# Nanobody edits against a cyanovirin-N domain-containing protein

The target is a bacterial cyanovirin-N domain-containing protein.

Target sequence: MKRNCWLLICVCALLASSAFGQDKCSVRTTHARYGTTCQGFVSTGAGQPLAPFTLLGTCTGDASGFFTCQGTQSFGGFVVPAVDAGQSTVNPDCTGQITYNQGTPSELDINFLVLNDGKELRGMLQNSGSAVQCDLIRMDKDPN

Starting nanobody sequence: EVQLVESGGGLVQAGGSLRLSCVASGITIKDDFMAWYRQPPGNERDWVATIVGDYILYADSVKGRFTVSRDNAKNTLYLQMNSLEPEDTATYYCWDQRYQIWGQGTLVTVSS

Predicted structure:
């Protein structure tokens, strides 16, 4: 069957294209409740020592990619409440961006990865002079 | 009602001093993450200083000239401004992270 060789080549090309270029993620992928930790060092200003930073909380992403977070943060060893909210975007390659608290002193710009079909998010603070990494683990029972 | 009210701004000659107050009502500001910001005429708000518990941070442009303090009995945050320069002219705002609220601002004008 001479058409089968041509079809097998096209099927492999289509499958390879689907495997490499298929969209996998959107803001709906992060529609869940997450246990959240952050750690690192935050900028205190030019020429100043970095301050130690940790955060423990929960974040909920809705179907539109809007996140609400609450918990506690340690800034230079002082533990205070943390309240953050912001709109995310999620790209088909499972990268995403979020700006929390836009227009306030608490504004946080985070680039993140959507892993394991939204069961895990890993993010890094993009604000200049800071070095903070965050991990989000889905708290819901895995439906599958 | 939860609010922050700044006061103590005014006109002062270069080299002078002013003390700004930020009085909180409807909340207790003890240990809160709070900040001072300023907005020069026609410009965006600039960070001035932050206080979290006893930890205090200053922008480089004000370090050594400005001092933040907090009086828990008066529920008030202060900004002592010394050696004022014309570039310190701005509306000064306080901000509380817990409630994510700004004060209304107080204008500081530093003349040559």

All structures and outcomes described here are computed, and none has been checked by experiment.

## 1. Four edits in CDR2 and CDR3

G53K/Y55H/W95F/Q97L is predicted to destabilize the complex relative to the starting nanobody, which serves as the template. The mutant adds a positive charge to CDR2 and shrinks an aromatic residue in each loop. Neither design can be placed reliably on the target, so contacts cannot explain the result. The template stays.

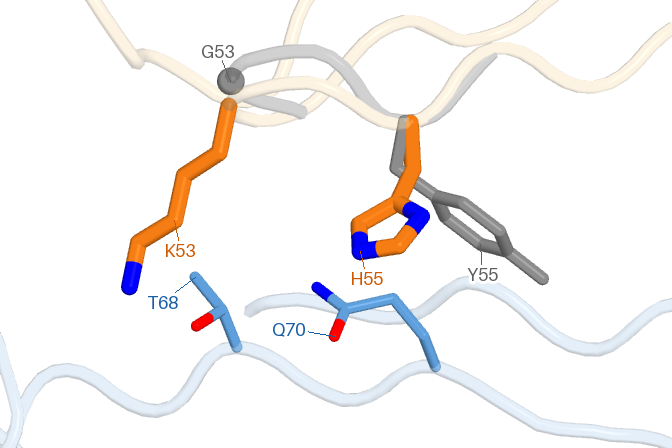
Y55H and G53K near target T68 and Q70, with the old binder laid onto the new pose (old side chains gray, new ones orange, target residues blue). Dashes in these pictures mark polar contacts in a single prediction; a bond that most other predictions lack is treated as absent in the text.

## 2. Other side chains in the same loops

G53I/Y55W/Y58N/W95R is also predicted to destabilize the complex and is dropped. It adds hydrophobic bulk to CDR2 while trading two aromatic residues for asparagine and arginine. The binding geometry remains uncertain, and no single edit can be blamed.

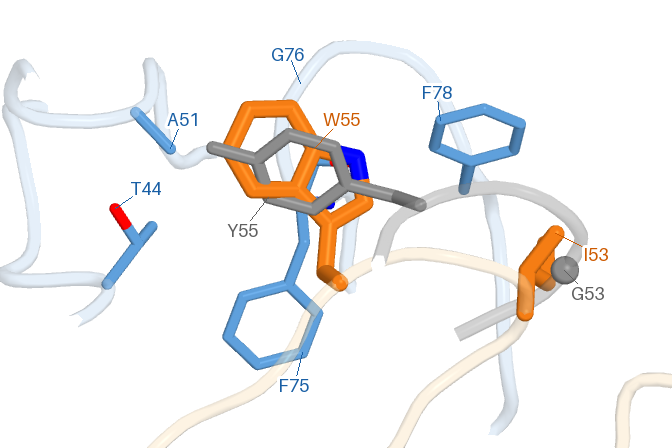
Y55W and G53I near target T44, F75 and F78.

## 3. Lysine at position 100

The predicted effect of Q100K is to destabilize the complex, so the template is unchanged. A neutral CDR3 amide becomes a charged amine, but without a dependable pose its partners are unknown.

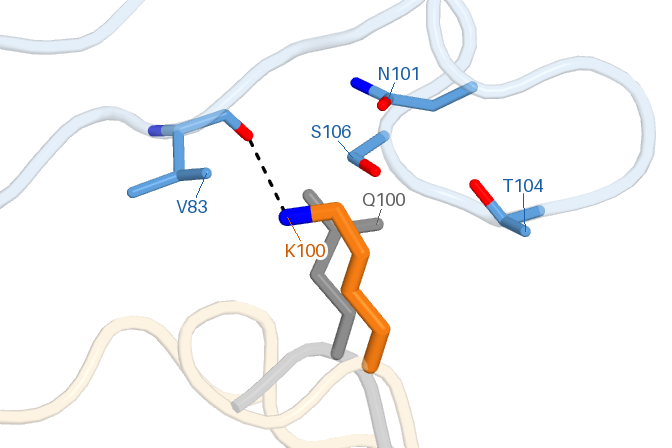
Q100K with target V83, N101, T104 and S106.

## 4. Phenylalanine at position 31

D31F is predicted to destabilize the complex and is set aside. Replacing this CDR1 carboxylate with a hydrophobic ring leaves the nanobody's placement unresolved.

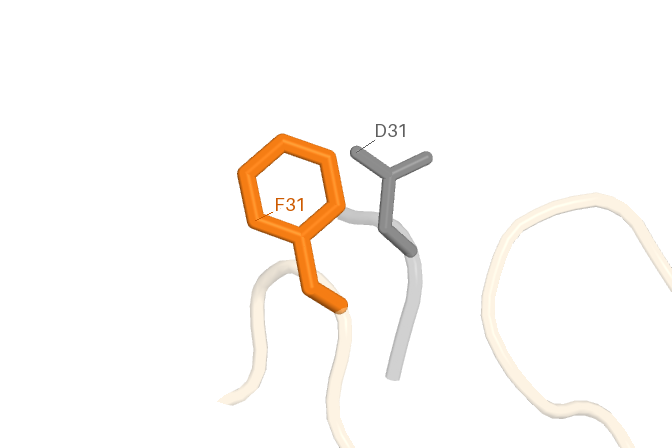
D31F, with no target residue close enough to be drawn.

## 5. Polar edits in CDR1 and CDR3

D31N/D32E/Q97D/R98Q is predicted to stabilize the complex and becomes the template. A credible pose now emerges. In CDR3, D97 hydrogen-bonds to target S106, and Q98 rests against target P81. In CDR1, N31 only grazes target V80, and E32 has no consistent partner. These contacts suggest that the CDR3 pair matters more, although the four edits are not tested separately.

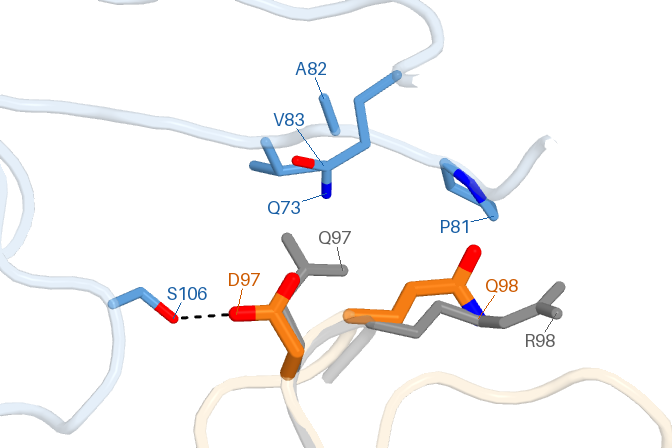
Q97D and R98Q with target Q73, P81 and S106.

## 6. Lysine at position 100 in the new template

This time Q100K is predicted to stabilize the complex greatly, and it is carried forward. Binder Q100 already hydrogen-bonds to the backbone of target V83 and lies against target N101. Lysine preserves both contacts, reaches target S106 and forms a salt bridge with target D84, probably helped by its length and charge. The contrast with mutant 3 suggests that this benefit depends on the setting created by mutant 5.

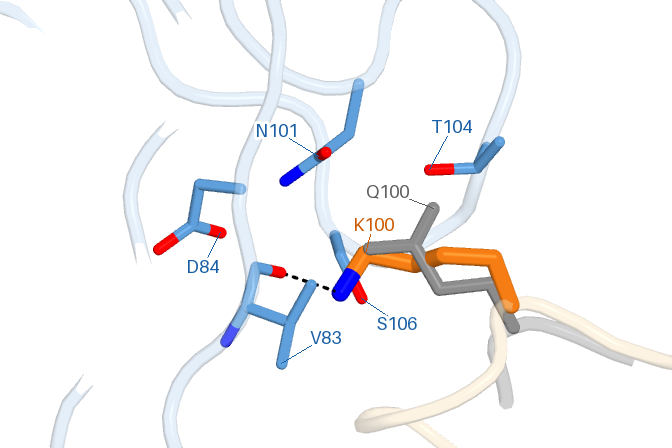
Q100K with target V83, D84, N101 and S106.

## 7. Methionine at position 55

Y55M leaves predicted stability about the same and is not adopted. The CDR2 tyrosine contacts target T44, A51, F75 and F78. Methionine gives up the first two, keeps both phenylalanines and adds target G76. A flexible hydrophobic chain can apparently stand in for the ring on this patch.

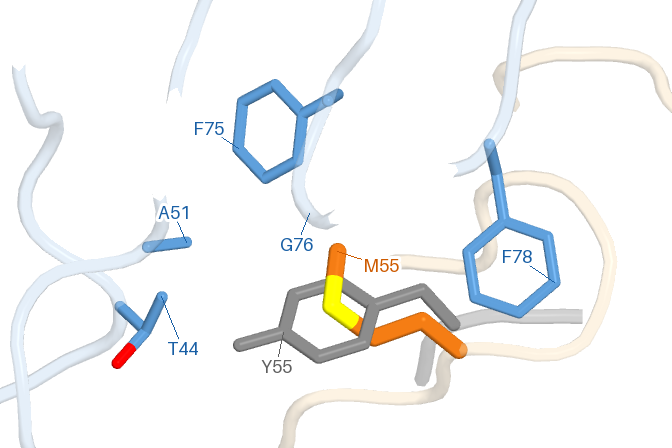
Y55M with target T44, A51, F75, G76 and F78.

## 8. Methionine at position 98

Q98M is predicted to destabilize the complex severely, so the template keeps glutamine. Both side chains lie against target P81, which leaves the loss unexplained by contacts. The polar amide may suit this site better than a hydrophobic chain of similar length.

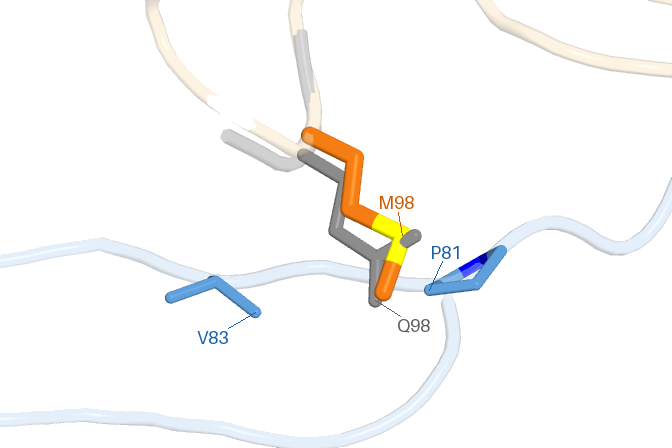
Q98M with target P81 and V83.

## 9. Threonine at position 95

A large destabilization is predicted for W95T, which is discarded. The CDR3 tryptophan spans T104 and P105 in a target loop, whereas threonine reaches only P105. The broad indole probably covers surface that a small, branched side chain cannot.

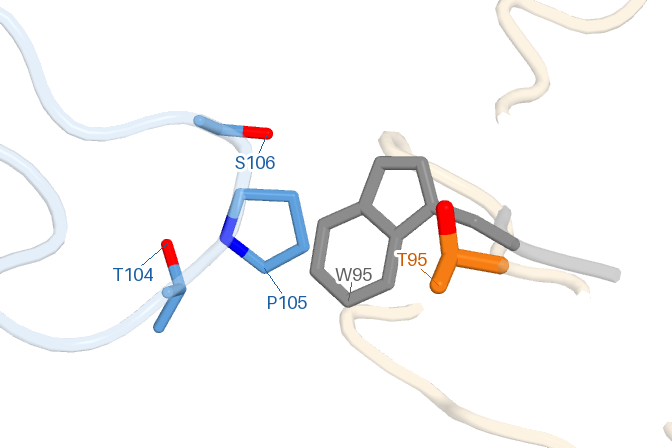
W95T with target T104, P105 and S106.

## 10. Valine at position 55

Y55V is predicted to destabilize the complex and is not kept. Of the tyrosine's target partners, valine retains F78 but loses T44, A51 and F75. Methionine also loses T44 and A51 without a penalty, so valine's failure to reach F75 is the likelier cause.

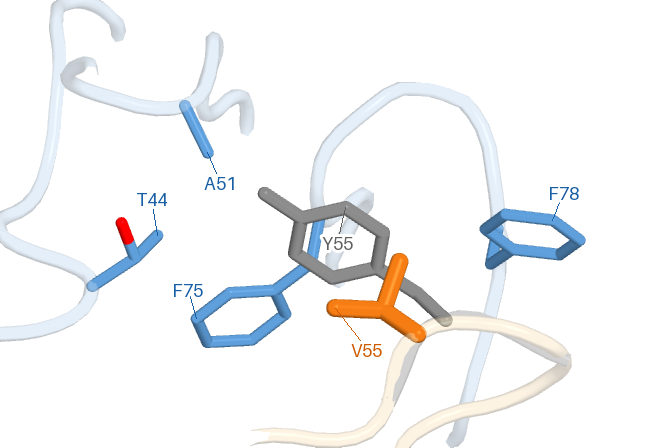
Y55V with target T44, A51, F75 and F78.

## 11. Tyrosine at position 97

D97Y is predicted to destabilize the complex sharply, and aspartate stays. Tyrosine exchanges the hydrogen bond to target S106 for bonds to target Q73, D84 and the V83 backbone, and it touches target A82 and S106. Meanwhile, binder K100 loses its D84 salt bridge and its S106 contact, and binder L57 parts from target F75. The bulky ring seems to gain its contacts at the expense of the surrounding interface.

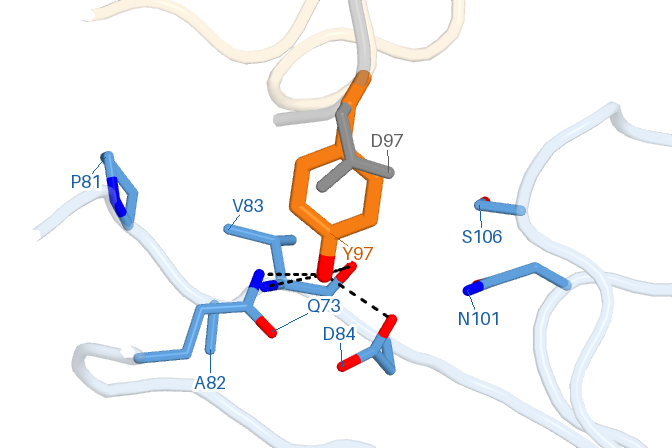
D97Y with target Q73, A82, V83, D84 and S106.

## 12. Asparagine at position 57

L57N is predicted to stabilize the complex and enters the template. The CDR2 leucine lies against target T44 and F75, whereas asparagine hydrogen-bonds to T44 and contacts target Q48. Binder W47 now meets target G45 and Q48, and binder T50 bonds to the T44 backbone. In exchange, binder F33 loses target V80 and binder Y55 loses target F75. A small polar residue appears to seat the nanobody better along the target's T44–Q48 loop, outweighing the lost hydrophobic contacts.

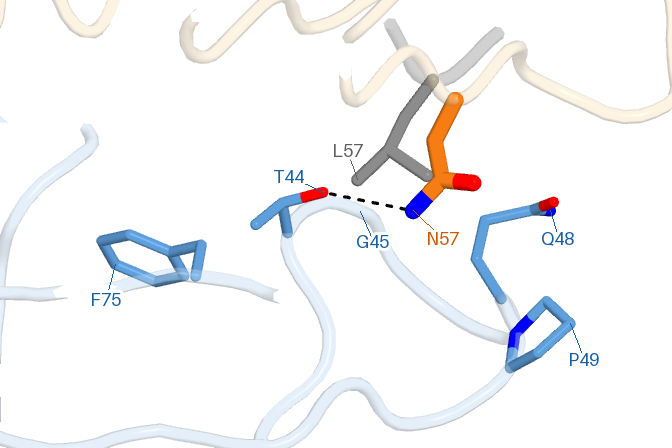
L57N with target T44, G45, Q48 and F75.

## 13. Tryptophan at position 59

With A59W, predicted stability is essentially unchanged, and the template retains alanine. This CDR2 alanine only brushes target Q48, while tryptophan leans on target A46. There seems to be room for a large ring here, but little to gain from it.

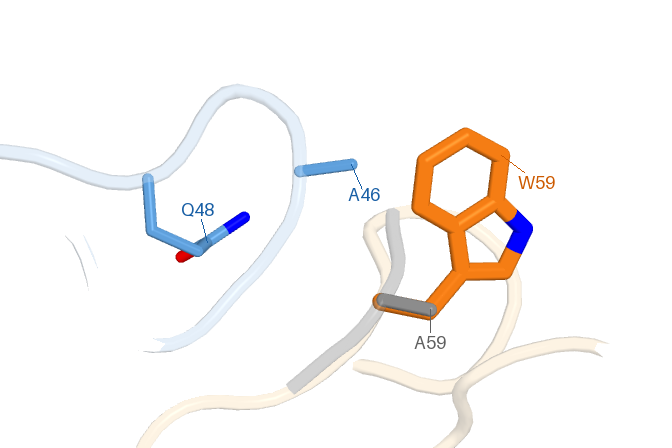
A59W with target A46 and Q48.

## 14. Phenylalanine at position 57

N57F is predicted to destabilize the complex strongly and is rejected. Phenylalanine forfeits the hydrogen bond to target T44 and the contact with target Q48, finding no lasting replacement. Binder T50 also loses its hold on T44, and binder W47 separates from target G45. These losses support the idea that a compact hydrogen-bonding residue lets its neighbours approach the loop.

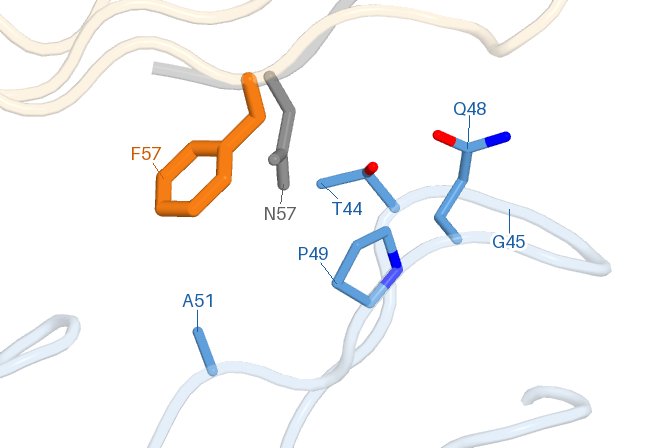
N57F with target T44, G45 and Q48.

## 15. Leucine at position 55

The prediction for Y55L is that it stabilizes the complex, making this mutant the template. Since L57N, the tyrosine has contacted target T44, A51 and F78, but not F75. Leucine releases T44 and A51 and engages both phenylalanines. Together with the methionine and valine mutants, this suggests that reaching both target rings matters more than being aromatic.

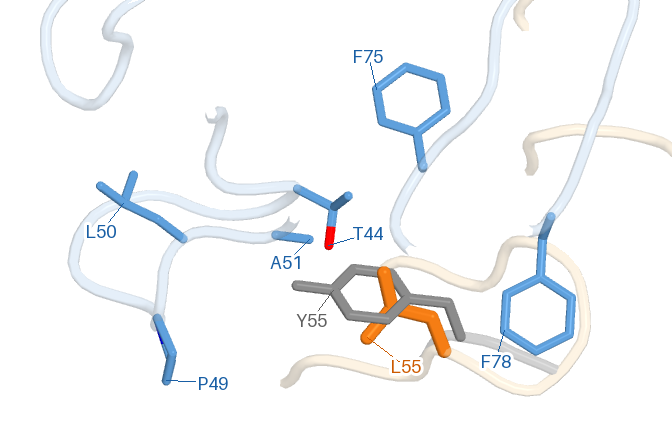
Y55L with target T44, A51, F75 and F78.

## 16. Two reversions and two further edits

V52I/L55Y/Q98E/K100Q is predicted to destabilize the complex greatly, so the template stands. Binder I52 keeps target F75 and V80 and adds T44, but tyrosine at 55 again misses F75. Binder E98 still touches target P81, though it places a second negative charge beside binder D97. Binder Q100 keeps target N101 and bonds to T104, but loses S106 and the V83 backbone bond. Binder F33 also leaves target T44. Earlier single edits make both reversions plausible contributors, but the loss cannot be apportioned.

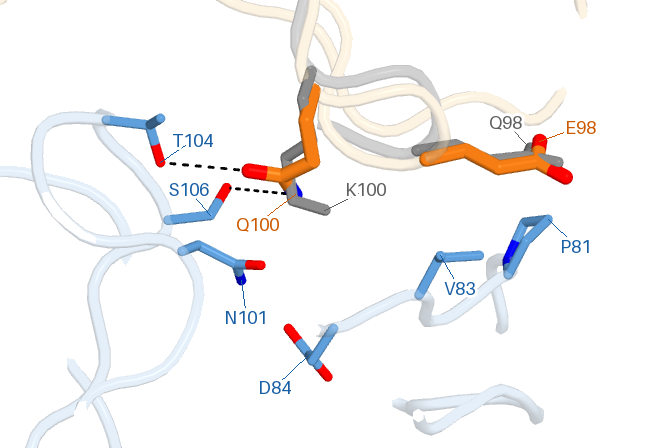
K100Q and Q98E with target P81, V83, N101, T104 and S106.

## 17. Edits in all three CDRs

N31A/F33R/L55P/D97E is predicted to destabilize the complex severely and is dropped. The mutant has no reliable pose, so only the template's contacts offer clues. Binder N31 is peripheral, but arginine puts a charge where binder F33 meets target T44 and F75, and proline constrains CDR2 where leucine meets target F75 and F78. Glutamate lengthens residue 97, which in the template bonds to both target Q73 and S106. Any of these changes could contribute.

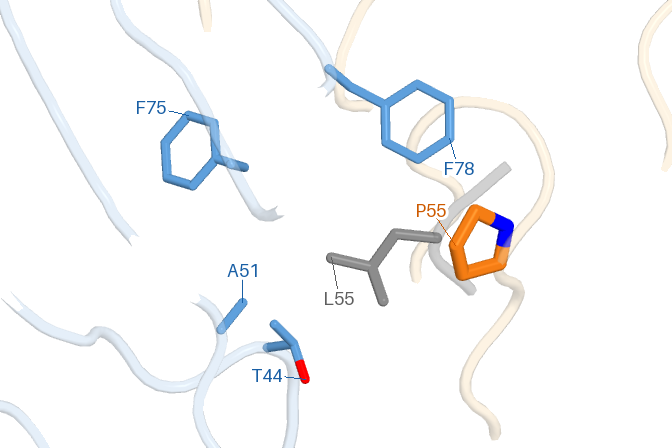
L55P with target T44, A51, F75 and F78.

## 18. Edits at positions 53, 57, 97 and 100

For G53F/N57D/D97S/K100N, a large destabilization is predicted, and the template is retained. Again the mutant cannot be placed with confidence. It adds a ring where binder G53 just approaches target F78. It also changes the charge or reach of three residues that hydrogen-bond to target T44, Q73, S106 and the V83 backbone. Their individual effects remain unknown.

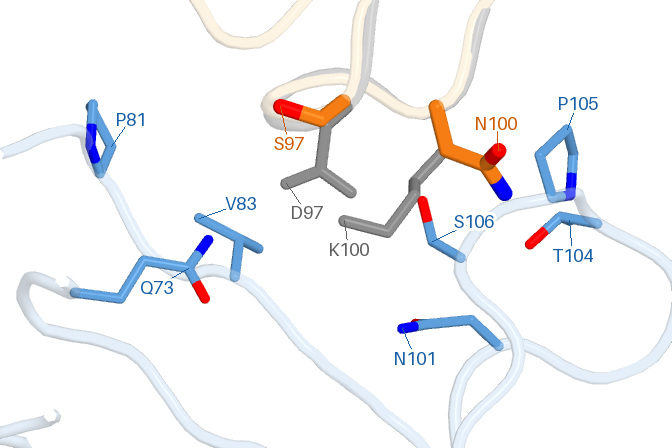
K100N and D97S near target Q73, V83, N101 and S106, with the mutant laid onto the template's pose.

## The resulting design and the target's preferences

The best design is mutant 15, which carries D31N/D32E/Y55L/L57N/Q97D/R98Q/Q100K. Its interface is modelled with confidence, and its complex is predicted to be far more stable than that of the starting nanobody.

Final sequence: EVQLVESGGGLVQAGGSLRLSCVASGITIKNEFMAWYRQPPGNERDWVATIVGDLINYADSVKGRFTVSRDNAKNTLYLQMNSLEPEDTATYYCWDDQYKIWGQGTLVTVSS

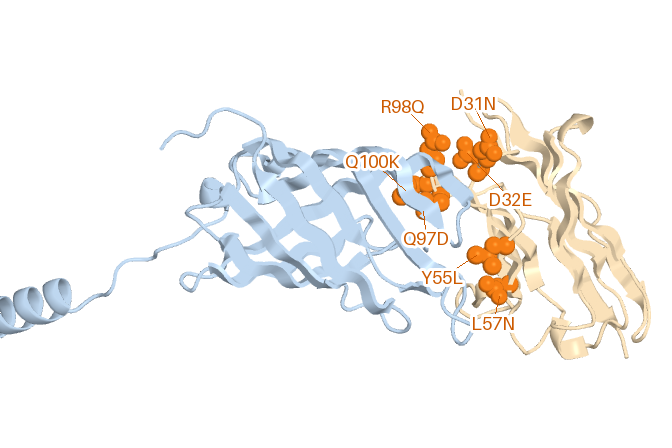
The whole final complex, with the target pale blue, the binder pale orange and side chains that differ from the start as orange spheres.

Against the target's hydrophobic patch of F75, F78 and V80, the predictions favor a nonpolar side chain at binder position 55 that reaches both phenylalanines. Leucine is preferred to tyrosine once N57 is present, and methionine matches tyrosine in the earlier template. Binder F33, V52 and D54 also line this patch, although none is tested alone.

Along the target's T44–Q48 loop, they favor a compact hydrogen-bonding residue, asparagine, at binder position 57. Binder T50 bonds to the T44 backbone, while binder W47, D60, K63 and the Y58 backbone gather around Q48.

In CDR3, they favor a broad aromatic W95 over target T104 and P105, with framework Y37 and W102 also meeting that proline. Position 97 suits a short aspartate that bonds to target Q73 and S106, and position 98 a glutamine beside target P81. Once the pose is established, position 100 suits lysine, which bonds to the target's V83 backbone and contacts N101 and S106. Its salt bridge to target D84 is absent from the final model and so appears dispensable.

The predictions disfavor aromatic bulk at binder positions 57 and 97, short branched side chains at 55 and 95, and methionine at 98. Extra contacts alone do not ensure a predicted gain, especially when they displace those of neighbouring residues.